Biochemist: The target is the bacterial two-component response regulator UvrY: MIKLMIVDDHHLLRTGLRNIIEAAGGIEIVAEAATGEEAIRLNRDKQPDVILMDISLPGLSGFETSERIMTARSEVRIIALTAHNRPPYTTRMLSLGVAGYLTKACDAAELVEAIRKVHNGDRHFGSEITQQLVVSLLPGAEQSPFERLTPRELEVAMMMSAGHKPVAIGQRLNVSIKTVSSHKYNVYEKLGVDSEVGVLREAIRYGLVEAEMD

The starting nanobody, numbered sequentially, is: QVQLQESGGGLVQAGGSLRLSCAASGHTIDNYVVGWFRQAPGKEREFVGAIIGIIDVTSYADSVKDRFTISRDNAKNTVYLEMNNLKPEDTAVYYCAANEIYYGLSSDASYYDYWGQGTQVTVSS

The two are predicted to dock like this:
Amino acid sequence: MIKLMIVDDHHLLRTGLRNIIEAAGGIEIVAEAATGEEAIRLNRDKQPDVILMDISLPGLSGFETSERIMTARSEVRIIALTAHNRPPYTTRMLSLGVAGYLTKACDAAELVEAIRKVHNGDRHFGSEITQQLVVSLLPGAEQSPFERLTPRELEVAMMMSAGHKPVAIGQRLNVSIKTVSSHKYNVYEKLGVDSEVGVLREAIRYGLVEAEMD
Amino acid sequence: QVQLQESGGGLVQAGGSLRLSCAASGHTIDNYVVGWFRQAPGKEREFVGAIIGIIDVTSYADSVKDRFTISRDNAKNTVYLEMNNLKPEDTAVYYCAANEIYYGLSSDASYYDYWGQGTQVTVSS
């Protein structure tokens, strides 16, 4: 019986995942968390074998949450389950030593297979992820300028792309508006842009944000 | 940090095969992308192929595709380059190189921070 924790702030997604996992058998959901802080506590209290981890969490990011969990319990196996399928998200999660990486679009059979493989000591990375890693290694491939951003700068860039104002960014990151402005300036410099529209265009160009079509 | 040492070079006739080894020490290759590069006399260093240390994802330059295979043995902390059907134009000094996965993936030599000393491969006709 595999002990699983699910970490994602979307209640309906967690319900769907529960239904898939319970139908498969051999996997027990011992905890569900909606925040990184809750996941850290539940990891200690419930001792899951495998954790499905969304990167985009309120409060502590899935990157920091995963790092803390793995530091506290090195035997735990983390599968990233997220909408982010491009560098720097993929390469940074790999560098933490996650055992798997799937997009939220994966089918039920792949999700169950990944949980079982990871519990057995293997790794599972979705085919979309591995294909993009191959492309990143081809001659002539352009490295994303977002890979030069610090973790804070990346968070600022992505919140700017989603239309968040500096006050909201400061509140989410627990930093002053002056600090947000400093990160914003560094984002502009590193991406070679001079506006929030420029940041959004670069995020779309490198596949970090989908262009919305009506 | 990670230290790399190539071995297995030598003289071989056209159509022959060689296997190069890149032994890593200091750190596990799990956290690295390991690339093979080569430099013929008078030419710039060129990408041959790479492998991601934590998963079996490989990529190859077009000129060596289908003839060269990169593999890893993480228990020995070693990456291999198996070269088959060798041609005189494959003659070069072959280097293995590594970069931490955290900083991204690239086939450009300038993105690799750690390099071996190189091993000579000579293919005679």

Structural biologist: All structures and outcomes here come from a prediction model, not measurement, and real binding may differ.

Biochemist: The first trial is I101L in the binder's CDR3, where isoleucine rests against target T91. How does predicted affinity change?

Structural biologist: It rises, so this becomes the template, our best design so far. Leucine meets target L94 and S95; branching farther from the backbone probably suits that helical surface.

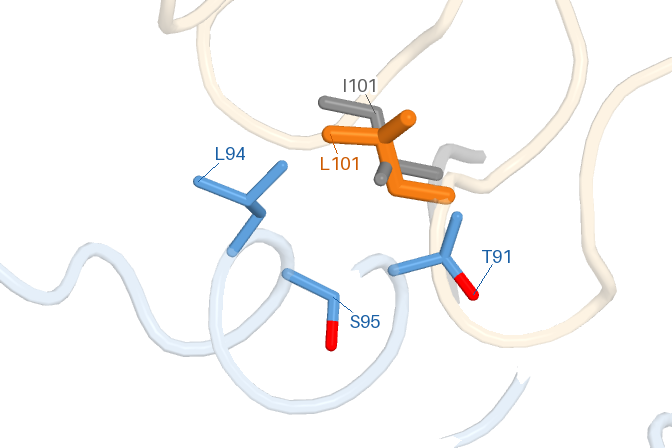
I101L by target T91, L94 and S95, with the old side chain gray, the new orange and the target blue. Dashes in these pictures mark polar contacts in a single prediction; only those that persist from model to model count as bonds in the text.

Biochemist: Binder Y103 hydrogen-bonds through its backbone to target Q143. Does Y103F make the modelled binder less sticky?

Structural biologist: No, about equally sticky, so the template stays. The backbone bond survives, and the hydroxyl appears dispensable.

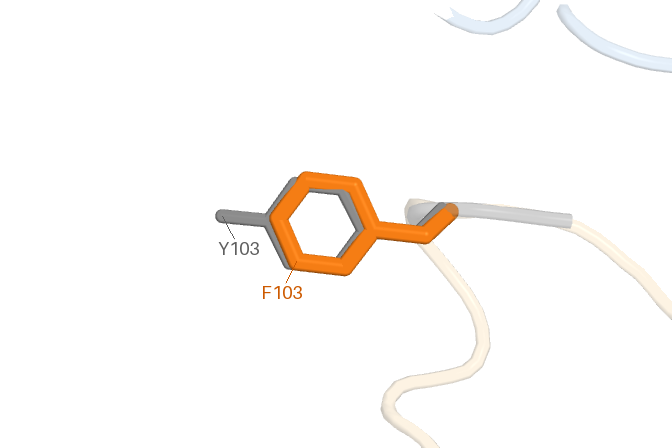
Y103F, with no target residue near enough to draw.

Biochemist: Does L101M, replacing the leucine against target L94 and S95, improve predicted recognition?

Structural biologist: No, it worsens. Methionine touches the same residues, but binder S107 loses its hydrogen bond to target L138. A flexible, unbranched chain may steady the loop less well.

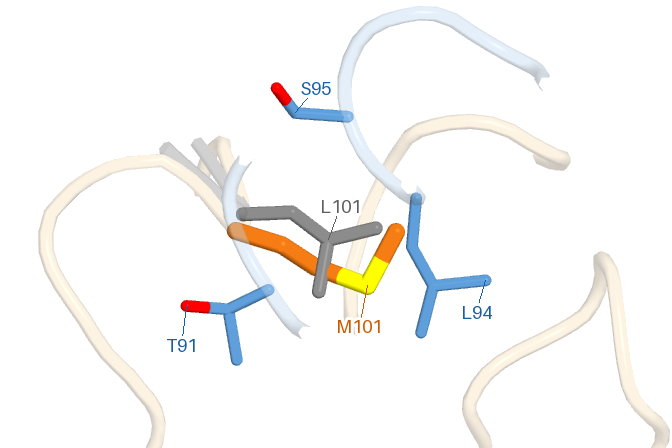
L101M by target T91, L94 and S95.

Biochemist: Binder Y102 lies against target F63 and R92. What does Y102D do to predicted affinity?

Structural biologist: It falls sharply. Aspartate contacts only target S95 and forms no salt bridge with R92. The ring's broad surface is probably what that site needs.

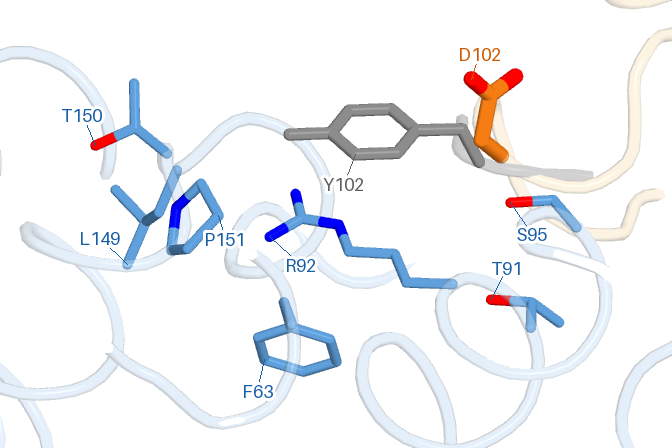
Y102D near target F63, R92 and S95.

Biochemist: In CDR2, I54 touches target L94, G97 and R123. Is the I54A variant predicted to be less sticky?

Structural biologist: Yes. A backbone hydrogen bond to target R123 appears, but the packing goes, and binder Y102 leaves target F63. Alanine is probably too small.

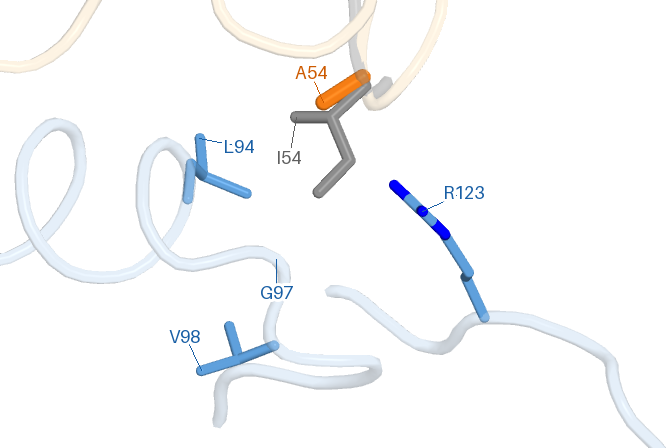
I54A by target L94, G97 and R123.

Biochemist: Binder Y103 and S107 hydrogen-bond to target Q143 and the L138 backbone, respectively. Does Y103R/S107N improve predicted recognition?

Structural biologist: No, it worsens. Both bonds persist, while binder Y102 loses target F63. The contacts don't reveal which replacement is responsible.

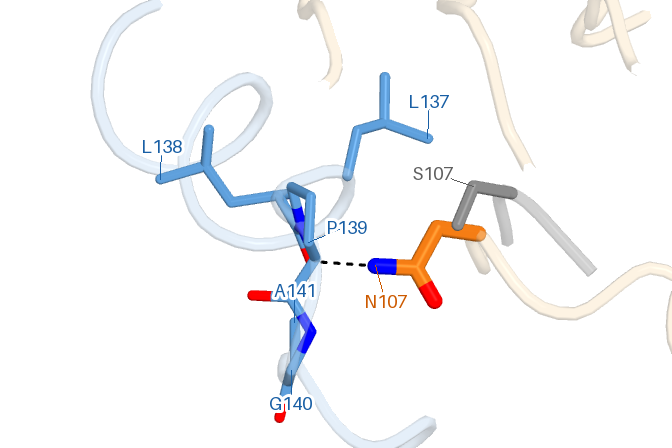
S107N beside target L137, L138 and P139.

Biochemist: Binder T58 grazes target V134, and binder G104 grazes target T91 and E147. How does T58N/G104K affect predicted affinity?

Structural biologist: It drops steeply, and the model cannot place the binder reliably. Lysine might crowd the glycine's site, but neither replacement is isolated.

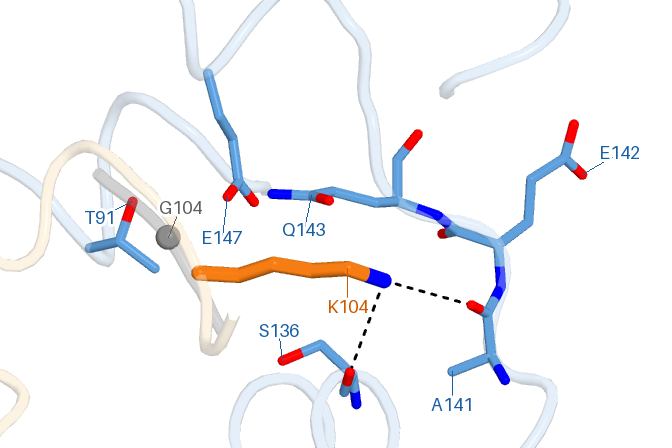
G104K near target T91, Q143 and E147.

Biochemist: Binder S59 sits against target L137, and binder L101 against target L94 and S95. Does S59M/L101H reduce predicted stickiness?

Structural biologist: Yes, greatly. No dependable binding arrangement emerges. Extra bulk at 59 or polarity at 101 could be responsible.

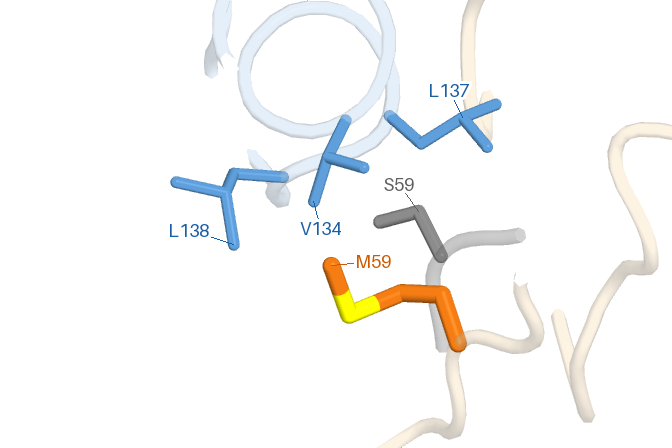
S59M by target V134, L137 and L138.

Biochemist: Does S59D alone, at that same contact with target L137, improve predicted recognition?

Structural biologist: No, it becomes far worse, again without a trustworthy placement. A negative charge is probably costly among these nonpolar target residues.

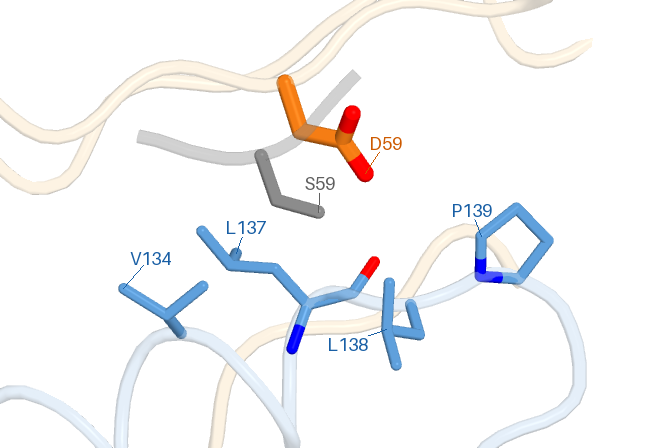
S59D by target V134, L137, L138 and P139.

Biochemist: Y103H/D108Y changes the binder residue bonded to target Q143 and an aspartate with no consistent contact. What happens to predicted affinity?

Structural biologist: It rises, and the pair enters the template. Histidine just brushes target E147, and tyrosine target G140 and A141. Such light contacts don't explain the gain or assign the credit.

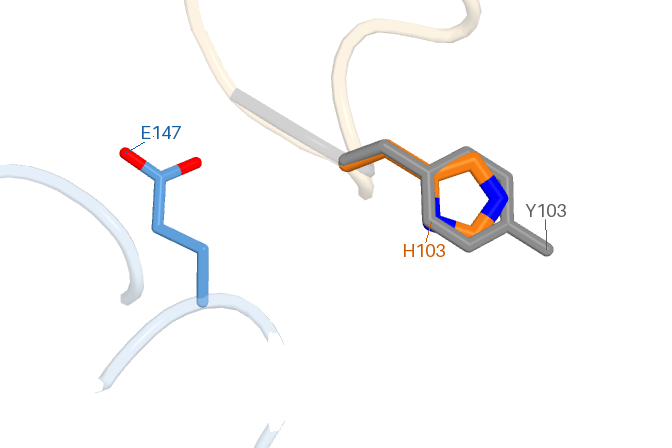
Y103H near target E147.

Biochemist: Y111 in CDR3 leans on target Q143. Does Y111F make the modelled binder less sticky?

Structural biologist: No, stickier, so it joins the template. Phenylalanine keeps that contact. Perhaps the hydroxyl was shielded from water without a good partner, though the contacts don't settle it.

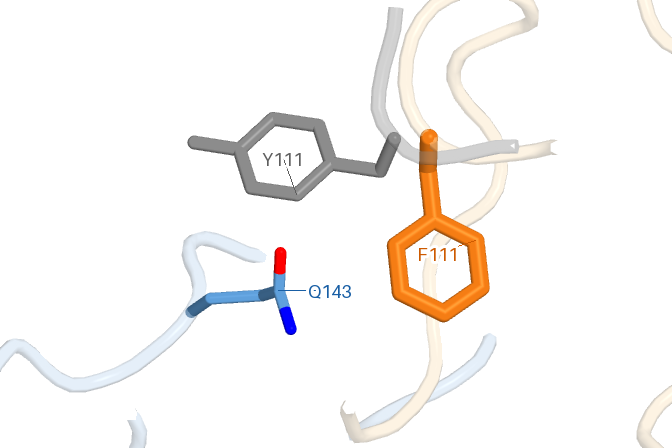
Y111F against target Q143.

Biochemist: Binder Y112 only skims target L137. Does Y112A improve predicted recognition?

Structural biologist: No, it worsens greatly. Alanine makes no lasting contact, and the binder docks differently. The ring may support CDR3's shape, which would matter despite little direct contact.

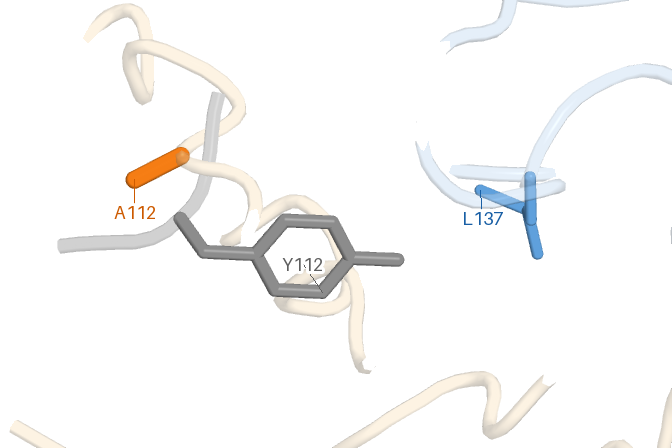
Y112A near target L137.

Biochemist: In the template, I54 touches target L94, G97, R123 and F125, while Y102 covers target F63 and R92. How does predicted affinity respond to I54D/Y102A?

Structural biologist: It falls sharply. Aspartate gains a salt bridge and backbone hydrogen bond with target R123, but binder D30 loses its own bridge to that arginine. Alanine hardly reaches the target. Lost packing at either site probably outweighs the exchanged charge pair.

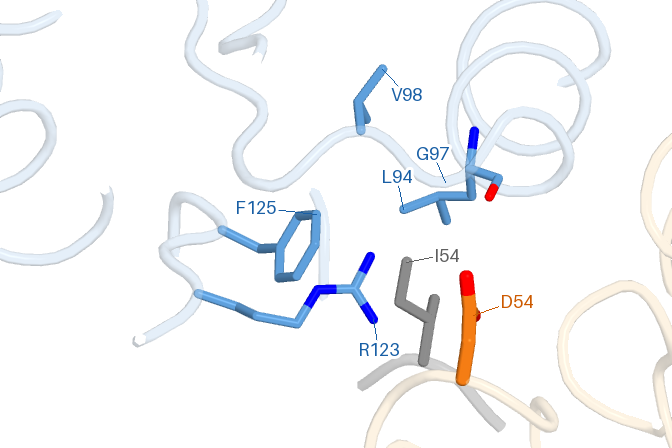
I54D by target L94, R123 and F125.

Biochemist: Binder I52 contacts target L133 and L137, and binder S106 brushes L137. Is I52P/S106K predicted to be less sticky?

Structural biologist: Yes, much less. Lysine pairs with target E147, but proline scarcely reaches L137, and binder H103 and F111 lose their contacts with target Q143. The salt bridge apparently cannot offset the disruption, whichever replacement causes it.

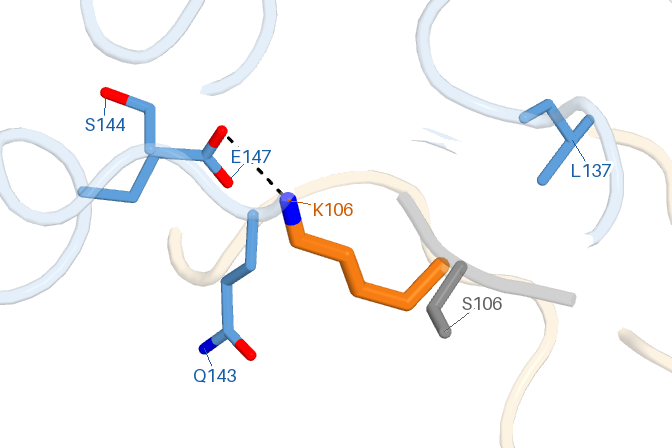
S106K near target L137, Q143 and E147.

Biochemist: Binder V57 nestles against target T130, L133 and V134, while binder G104 grazes target T91, Q143 and E147. Does V57N/G104L improve predicted recognition?

Structural biologist: No, it is far worse. The binder shifts, with asparagine disengaged and leucine against target L94 and S95. Either lost nonpolar contact or added bulk could drive that.

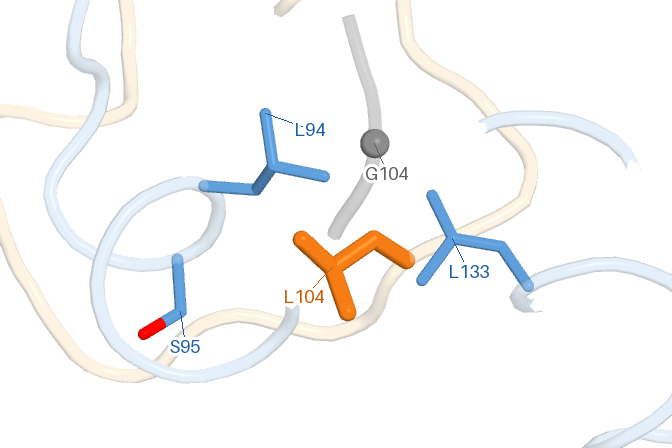
G104L by target L94, S95 and L133, with the old binder overlaid on the new pose.

Biochemist: The template's S59 touches target L137 and hydrogen-bonds to its backbone. What does S59R do to predicted affinity?

Structural biologist: It falls. Arginine lies along target L137 and L138 without that bond. Binder framework residue F47 loses target P139, and binder V57 loses target L133. Small, neutral serine seems to fit better.

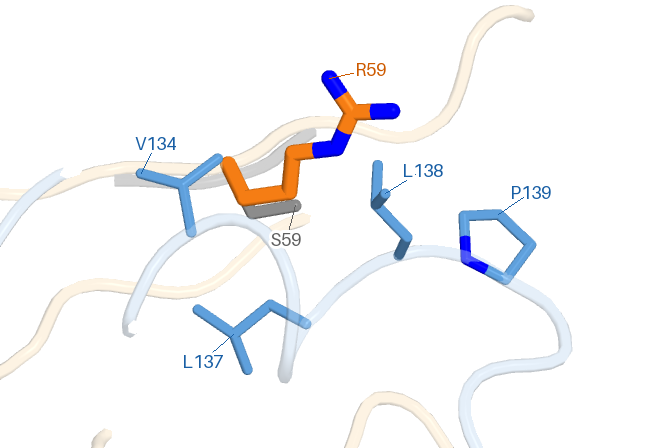
S59R by target L137, L138 and P139.

Biochemist: D30 in CDR1 forms a salt bridge with target R123, and binder G104 still only grazes the target. Does D30E/G104Y reduce predicted stickiness?

Structural biologist: Yes, greatly. Glutamate keeps the bridge and tyrosine reaches target Q143, E147 and R148, but hydrogen bonds from binder S59 to target L137 and binder L101 to target T91 disappear. Bulk at 104 is the likelier cause, though it isn't isolated.

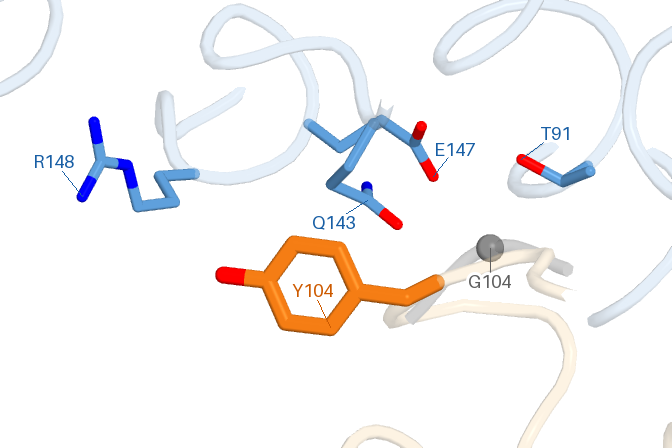
G104Y by target Q143, E147 and R148.

Biochemist: Does I54T, at the binder's contact with target L94, G97, R123 and F125, improve predicted recognition?

Structural biologist: No, it is essentially unaffected, so the template stays. Threonine trades that packing for a backbone hydrogen bond to target R123. Alanine makes that bond too yet fares worse, so threonine's isoleucine-like branching may help.

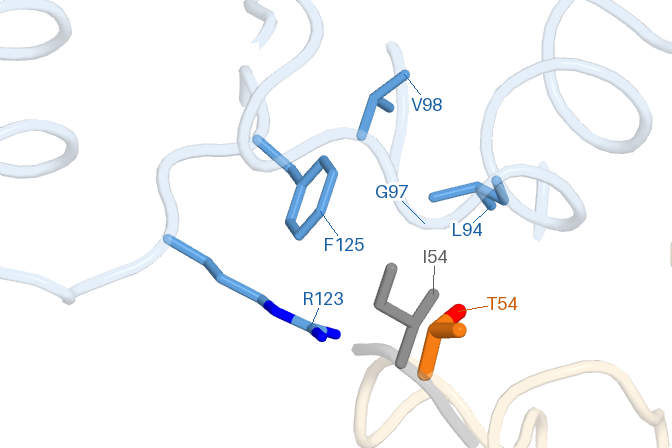
I54T by target L94, R123 and F125.

Biochemist: Which design is best overall?

Structural biologist: The one carrying I101L/Y103H/D108Y/Y111F, predicted to bind far better than the start, with a confidently modelled interface: QVQLQESGGGLVQAGGSLRLSCAASGHTIDNYVVGWFRQAPGKEREFVGAIIGIIDVTSYADSVKDRFTISRDNAKNTVYLEMNNLKPEDTAVYYCAANELYHGLSSYASFYDYWGQGTQVTVSS

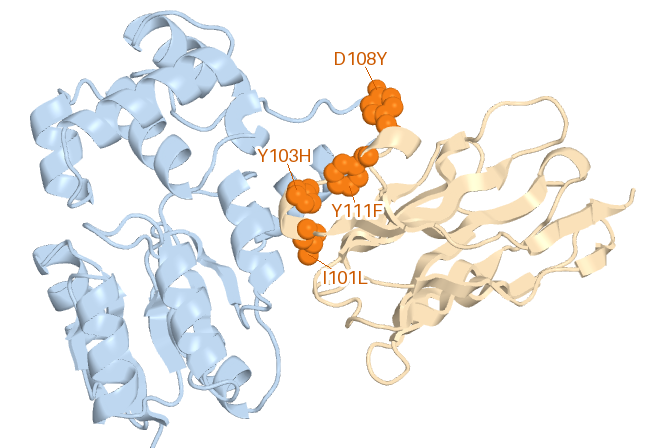
The final complex, target pale blue and binder pale orange, with changed side chains as orange spheres.

Biochemist: What does this target want from a binder?

Structural biologist: The predictions favor nonpolar coverage of the target helix bearing L133 and L137, supplied by binder A50, I52, V57 and L105, with small, neutral S59 bonding to its backbone. Around that, binder F47 meets target P139, binder I55 meets target F125, and binder D30 pairs with target R123.

They also favor binder leucine at 101 against target L94 and S95, tyrosine at 102 over target F63 and R92, phenylalanine at 111 against target Q143, and branched isoleucine or threonine at 54. Histidine at 103 and tyrosine at 108 are supported only as a pair.

On the binder, they argue against charge at 59, shrinking Y102 or Y112, and trading packing for salt bridges. Enlarging G104 also looks risky, though it is only ever tried alongside another replacement.